The surface covered by this binder lay along an exposed strand of a PAAR domain-containing protein from Betaproteobacteria and extended over neighbouring loops. The strand offered backbone groups for hydrogen bonding, and the loops supplied several hydrophobic side chains.

Target sequence: MSLPIAVLGDRTDHGGRIITGSTTHTIGGKPVARLHDLVECPRCYPDGRPHGVNRIIEAHPTLTVGGRRVALHGHRTECGCLLVGSTVARVG

Starting design, a 64-residue minibinder: SIDEDLVELVAHIPVARVTLRDKAGRTKSVAVRGMSADEKRRAVRELGRELPGAPSTIEPEPPQ

Predicted complex (target, then binder):
């Protein structure tokens, strides 16, 4: 099963979005997102603390961009959101 | 040196074209639509030799 590569500007399933990406590799004009790239999330934890800016913590096991593993659709962030990858560039 | 991350990324996804642009504004590109993974690796390595270290734009191949 192949999954879309995520890029800067892609949304999360909680209404957030990816706000950083590769400075050297773009797909369709948008920087490729990688492990530890940042997302901004509008949700709060049950105790009221905002999710805020937090990191992508899941990525493809081997493919890298600038030494960091590439983030795909369905990968998780620290706050528990899942990335909604938008590219047609799918990888298994 | 050769950007091996780019080479492997392009080999693993459907790509129509790869373009490199350096900070001096020089651009080089290669069309890779329909190539096998190994053909794409070779083409991207050759492209990388022409503009070493340059940032890349990957144009994906649309689904059929």

All structures and outcomes here were computed rather than measured, with each effect reflecting how a prediction rated the interface.

At the start, the binder's third strand paired with the target through backbone hydrogen bonds from Ser56 and Ile58 to target Thr24, Thr26 and Gly28. The binder's first helix lay against target His25 and the loop from Leu63 to Gly67.

## Positions 6 and 55

The first variant changed binder leucine 6 to asparagine and proline 55 to tyrosine, and the modelled interaction got much weaker. Leu6, in the first helix, had rested against target His25, and Pro55, in the third strand, against target Thr24. The variant could not be placed reliably on the target. Losing leucine's hydrophobic surface may have hurt, but either mutation could have been responsible.

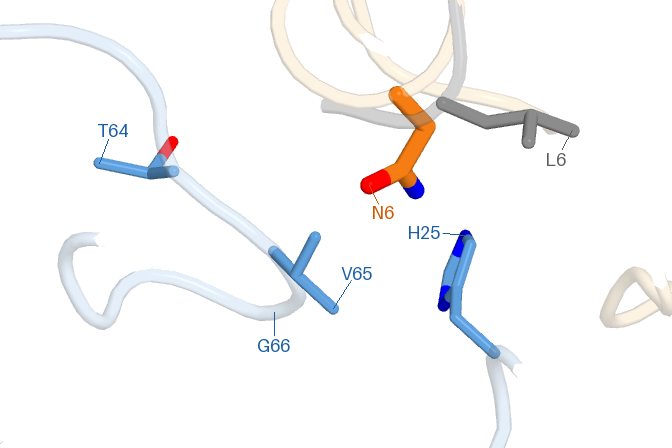
Leucine 6 to asparagine, with the old side chain gray, the new one orange, and target His25, Thr64, Val65 and Gly66 blue. Here and below, any dashes link polar atoms that lie close in one sampled model; the text counts only contacts that most of the models share.

## Position 57

Mutating threonine 57 to asparagine was computed to be strongly unfavorable. This third-strand threonine had hydrogen-bonded to target Thr26, and no trustworthy complex emerged without it. Asparagine can also form hydrogen bonds, so its geometry or its low preference for strands may have been the difficulty.

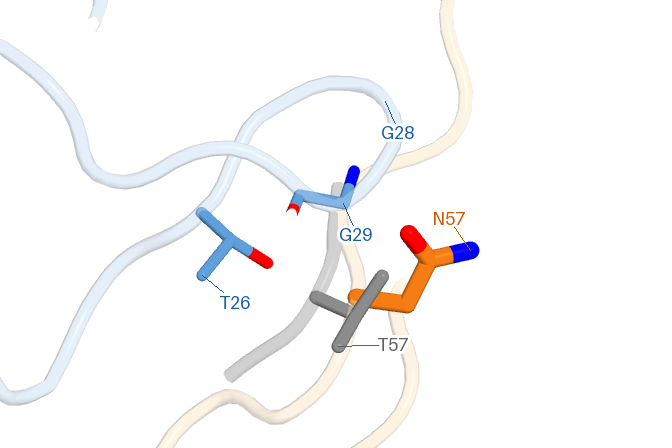
Threonine 57 to asparagine, overlaid on the earlier pose beside target Thr26, Gly28 and Gly29.

## Position 9

Changing leucine 9 to phenylalanine put the variant far behind in the prediction. From the first helix, Leu9 had only grazed target Ile5, Leu63 and Val65, yet replacing it left the binder's position uncertain. A rigid ring, although hydrophobic, may not have fitted that space.

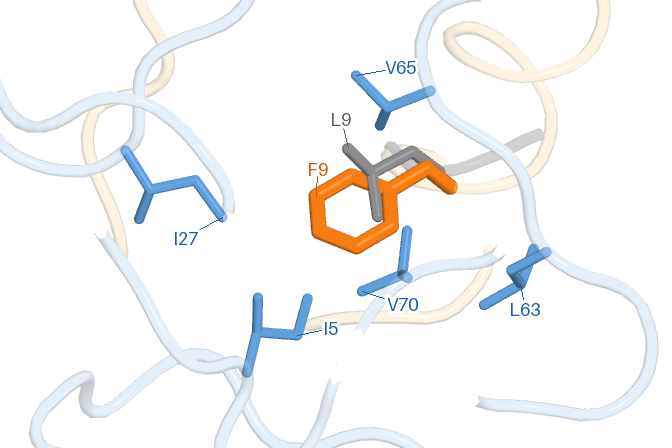
Leucine 9 to phenylalanine, overlaid on the earlier pose near target Ile5, Ile27, Leu63 and Val65.

## Position 55

With proline 55 mutated to histidine, the modelled interface improved. Both residues lay against target Thr24, so the contacts did not explain the gain. Histidine restores the backbone NH and flexibility that proline lacks, which may have suited the strand. This variant replaced the starting sequence as the best design so far.

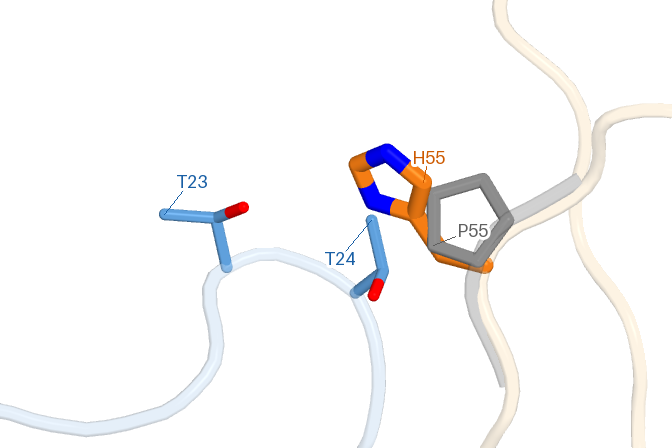
Proline 55 to histidine, beside target Thr23 and Thr24.

## Alanine at position 9

Mutating leucine 9 to alanine made the modelled interaction much weaker. Leucine had lightly touched target Ile5, Leu63 and Val65, whereas the alanine variant found no dependable placement. With both a larger and a smaller residue disfavored, leucine seemed to supply a particular fit, either at the interface or within the binder's own fold.

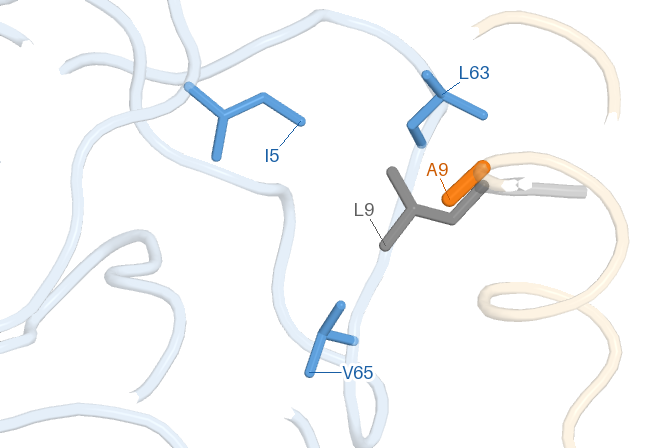
Leucine 9 to alanine, overlaid on the earlier pose near target Ile5, Leu63 and Val65.

## Positions 5 and 55

Together, aspartate 5 to alanine and histidine 55 to methionine made the modelled interface deteriorate sharply. Asp5, in the first helix, had packed against target Thr64 and Val65 and hydrogen-bonded to Thr64 and the backbone of Gly66 and Gly67. Alanine only skimmed that loop. Binder Met55 still met target Thr24, while binder Ile13 shifted from target Val91 to Ala89. The lost hydrogen bonds were a plausible cause, though neither mutation was tested alone.

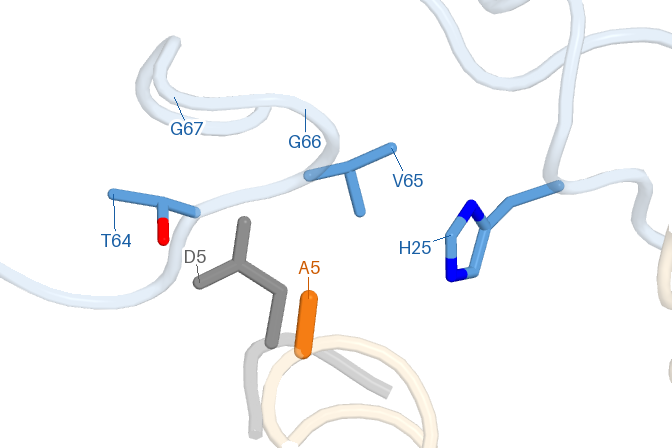
Aspartate 5 to alanine, with target His25 and Thr64 through Gly67.

## Tyrosine at position 9

The mutation of leucine 9 to tyrosine was computed to be highly unfavorable. The prediction gave no reliable arrangement to compare with leucine's glancing contacts. Tyrosine would have brought both bulk and a polar hydroxyl toward a hydrophobic patch, and the result again suggested a need for leucine's size and shape.

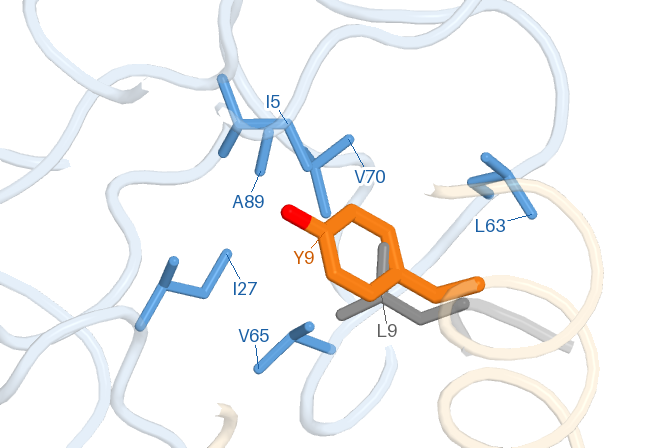
Leucine 9 to tyrosine, overlaid on the earlier pose near target Ile5, Ile27, Leu63 and Val65.

## Positions 49 and 56

A variant combining arginine 49 to glutamate with serine 56 to alanine came out behind in the prediction. Position 49, in the second helix, made no consistent target contact in either form. Ser56 had hydrogen-bonded through its backbone to target Thr24 and Thr26, but Ala56 merely brushed Thr26. Binder Asp5 also lost its bond to target Gly67, and binder Ile13 traded target Ile5 and Val91 for Ala89. Alanine has the same backbone groups as serine, so the binder probably shifted, although the charge reversal may have contributed.

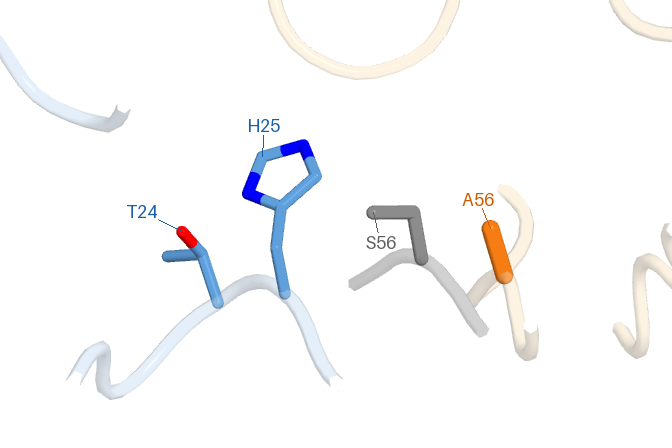
Serine 56 to alanine, beside target Thr24 and His25.

## Positions 58 and 61

Changing isoleucine 58 to methionine and glutamate 61 to alanine weakened the modelled interaction. Met58 kept the strand pairing and the contact with target Ile27, and also reached target His25. Loop position 61 stayed at the fringe of target Val88. Target Ala89 gained binder Ile13 and Pro14 as partners but lost Pro60, and binder Asp5 stopped packing against target Val65. The new contacts brought no net benefit, perhaps because flexible methionine supported the strand less well than branched isoleucine.

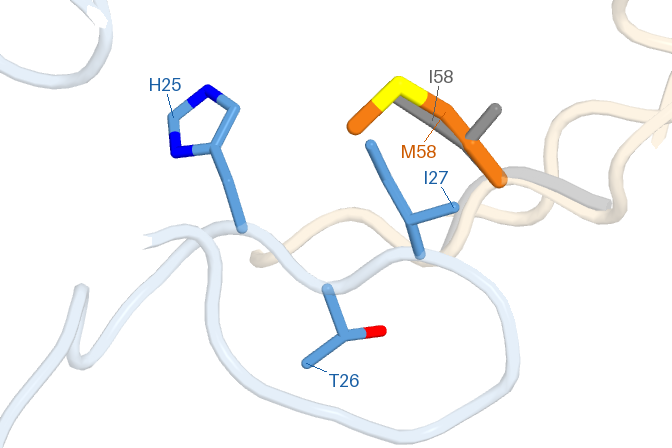
Isoleucine 58 to methionine, beside target His25, Thr26 and Ile27.

## Positions 6 and 56

The modelled interface deteriorated greatly on mutating leucine 6 to aspartate and serine 56 to asparagine. The original residues had packed against target His25 and paired with target Thr24 and Thr26, respectively, but the variant's placement was unreliable. A polar residue at position 6 had again accompanied a large loss, though never in isolation.

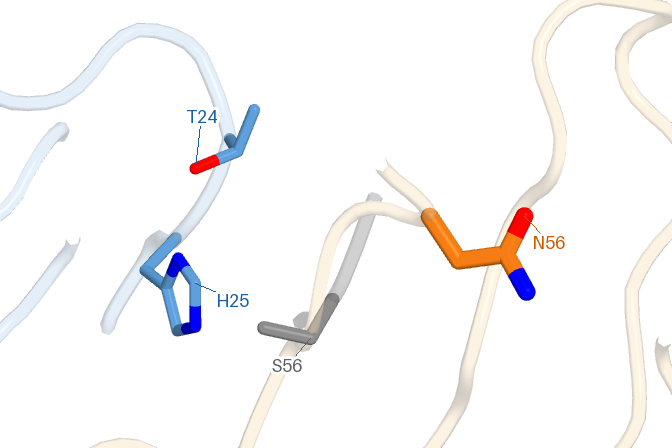
Serine 56 to asparagine, overlaid on the earlier pose beside target Thr24 and His25.

## Positions 57 and 58

Threonine 57 to tryptophan, paired with isoleucine 58 to phenylalanine, came out far behind in the prediction. These positions had supplied hydrogen bonds to target Thr26 and Gly28 and packing against Ile27. No convincing complex was modelled afterward, possibly because two adjacent aromatic side chains were too bulky for close strand pairing.

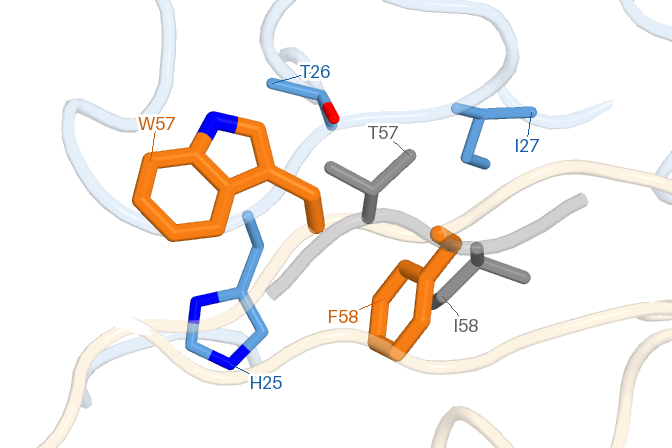
Threonine 57 to tryptophan and isoleucine 58 to phenylalanine, with target His25, Thr26 and Ile27.

## Positions 31 and 57

When alanine 31 was changed to asparagine and threonine 57 to histidine, the modelled interaction got stronger. Position 31, in the second strand, had no persistent target contact before or after. His57 preserved the hydrogen bond to target Thr26, while binder Ser56 gained packing against target His25 and lost one hydrogen bond to Thr26, keeping its backbone pairing. Histidine may have seated the strand better, but an effect of Asn31 on the fold could not be excluded. Both mutations joined His55 in the best design so far.

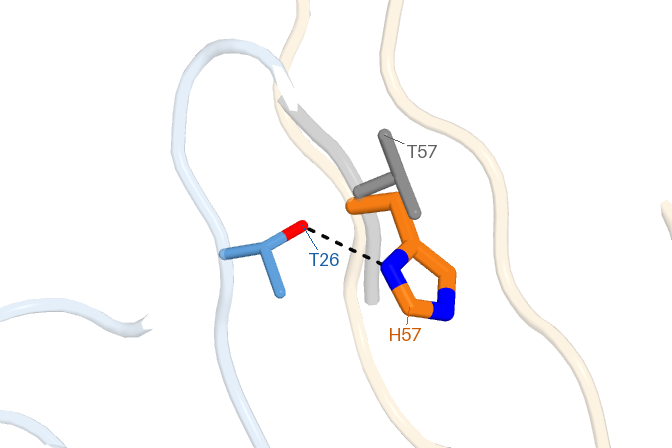
Threonine 57 to histidine, beside target Thr26.

## Position 60

Mutating proline 60 to alanine was computed to be very unfavorable. In the third strand, Pro60 had nestled against target Ile27, Val88 and Ala89, and alanine no longer reached Ile27. Binder Leu9 gained packing against target Leu63, and binder Ser56 reverted to its earlier contacts. The proline ring probably mattered both for covering the hydrophobic patch and for stiffening the backbone.

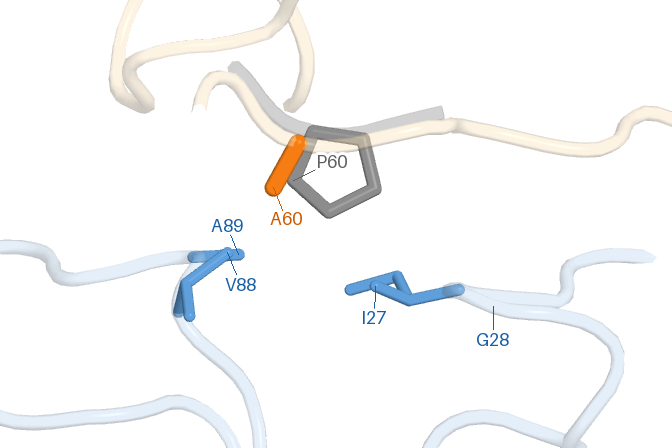
Proline 60 to alanine, with target Ile27, Gly28, Val88 and Ala89.

## Positions 5 and 13

Aspartate 5 to asparagine and isoleucine 13 to methionine together left the modelled interaction far weaker. Asp5 had bonded to target Thr64, Gly66 and Gly67, while the loop residue Ile13 had covered target Ile5, Ala89 and Val91. The new contacts could not be established. Asparagine replaces a hydrogen-bond acceptor with a donor and removes the charge, which may have suited the target loop poorly, but methionine could equally have disturbed the packing.

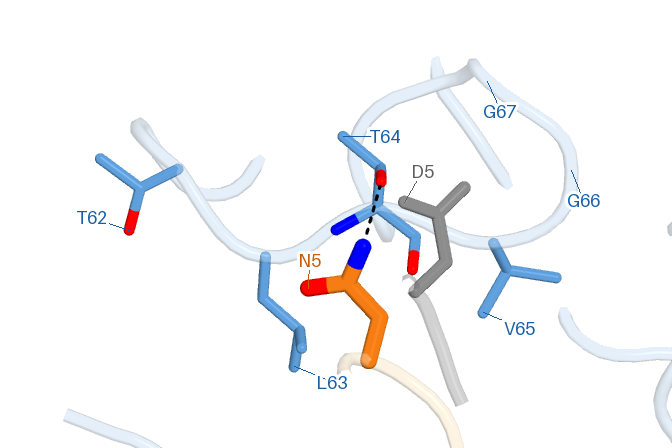
Aspartate 5 to asparagine, beside target Thr62 through Gly67.

## Positions 55 and 56

After the mutations histidine 55 to tyrosine and serine 56 to arginine, the modelled interface deteriorated markedly. Tyr55 only skirted target Thr23 and Thr24, where histidine had packed against Thr24. Arg56 retained the backbone pairing and the contact with target His25, but binder Ile13 lost target Ile5. Looser packing may have contributed, although the two mutations' effects could not be separated.

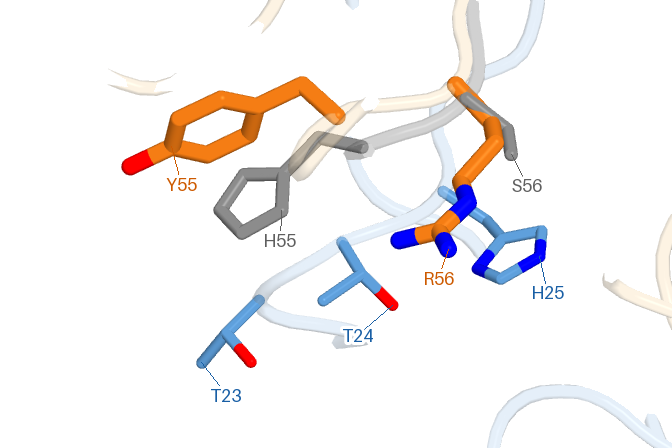
Histidine 55 to tyrosine and serine 56 to arginine, with target Thr23, Thr24 and His25.

## Position 63

Changing proline 63 to leucine left the variant behind in the prediction. Pro63, in the binder's tail, had leaned on target Val88, whereas leucine made no lasting contact. Binder Ser56 also exchanged its packing against target His25 for a hydrogen bond to Thr26. Proline's rigidity may have held the tail in place.

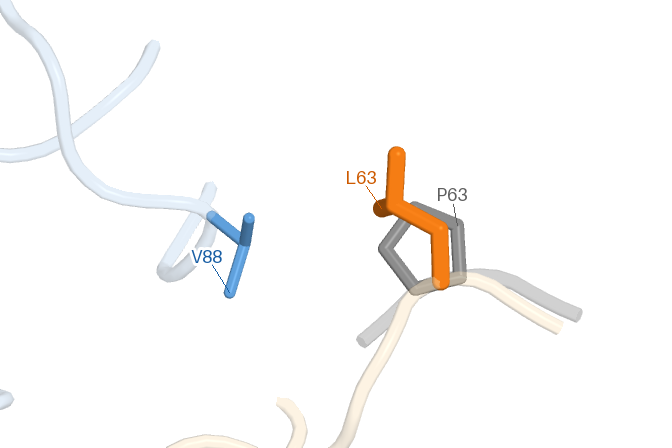
Proline 63 to leucine, beside target Val88.

## Positions 9 and 58

Combining leucine 9 to proline with isoleucine 58 to valine was computed to be strongly unfavorable. Leu9 had bordered target Ile5, Leu63 and Val65, and Ile58 had paired with the target strand and packed against Ile27. The variant had no well-defined bound position. Proline tends to break helices and valine has a shorter reach, so either could have contributed.

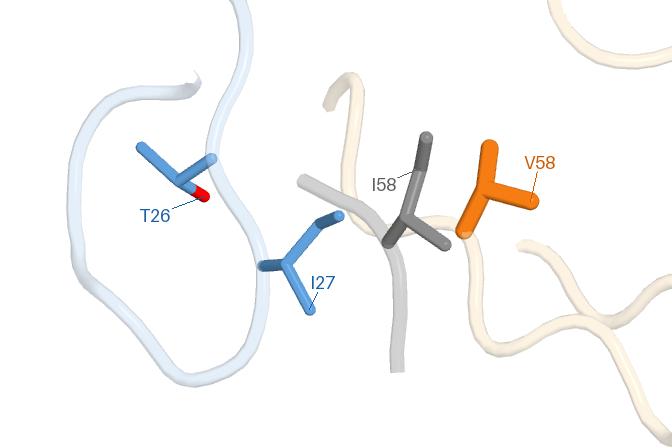
Isoleucine 58 to valine, overlaid on the earlier pose beside target Thr26 and Ile27.

## What the predictions favored

The best design overall carried alanine 31 to asparagine, proline 55 to histidine and threonine 57 to histidine. It came out far ahead of the starting design in the prediction, with a confidently modelled interface.

Final sequence: SIDEDLVELVAHIPVARVTLRDKAGRTKSVNVRGMSADEKRRAVRELGRELPGAHSHIEPEPPQ

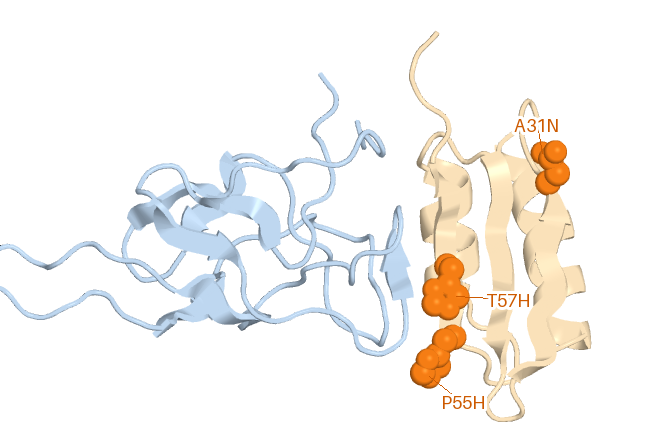
The whole final complex, with the target pale blue, the binder pale orange and the side chains that differ from the start as orange spheres.

The predictions favored a binder strand paired with target Thr24, Thr26 and Gly28 through the backbone of positions 56 and 58. Serine and isoleucine were retained there, although alternatives were tried only alongside other mutations. Histidine was preferred to proline at binder position 55, against target Thr24. At binder position 57, threonine or histidine could hydrogen-bond to target Thr26, with histidine favored in the company of Asn31.

Around that strand, the best modelled interface used the carboxylate-bearing Asp5 to engage the target loop from Thr64 to Gly67, hydrophobic Leu6 to cover target His25, and branched Ile13 to meet target Ile5, Ala89 and Val91. Single mutations gave the clearest support for keeping binder Leu9, despite its faint contacts, and the rigid Pro60 and Pro63 near target Val88.

The predictions argued against aromatic residues or alanine at binder position 9, asparagine at 57, alanine at 60 and leucine at 63. More tentatively, because the evidence came from paired mutations, they disfavored removing the charge at 5, making 6 polar, and crowding positions 55 to 58 with bulkier side chains.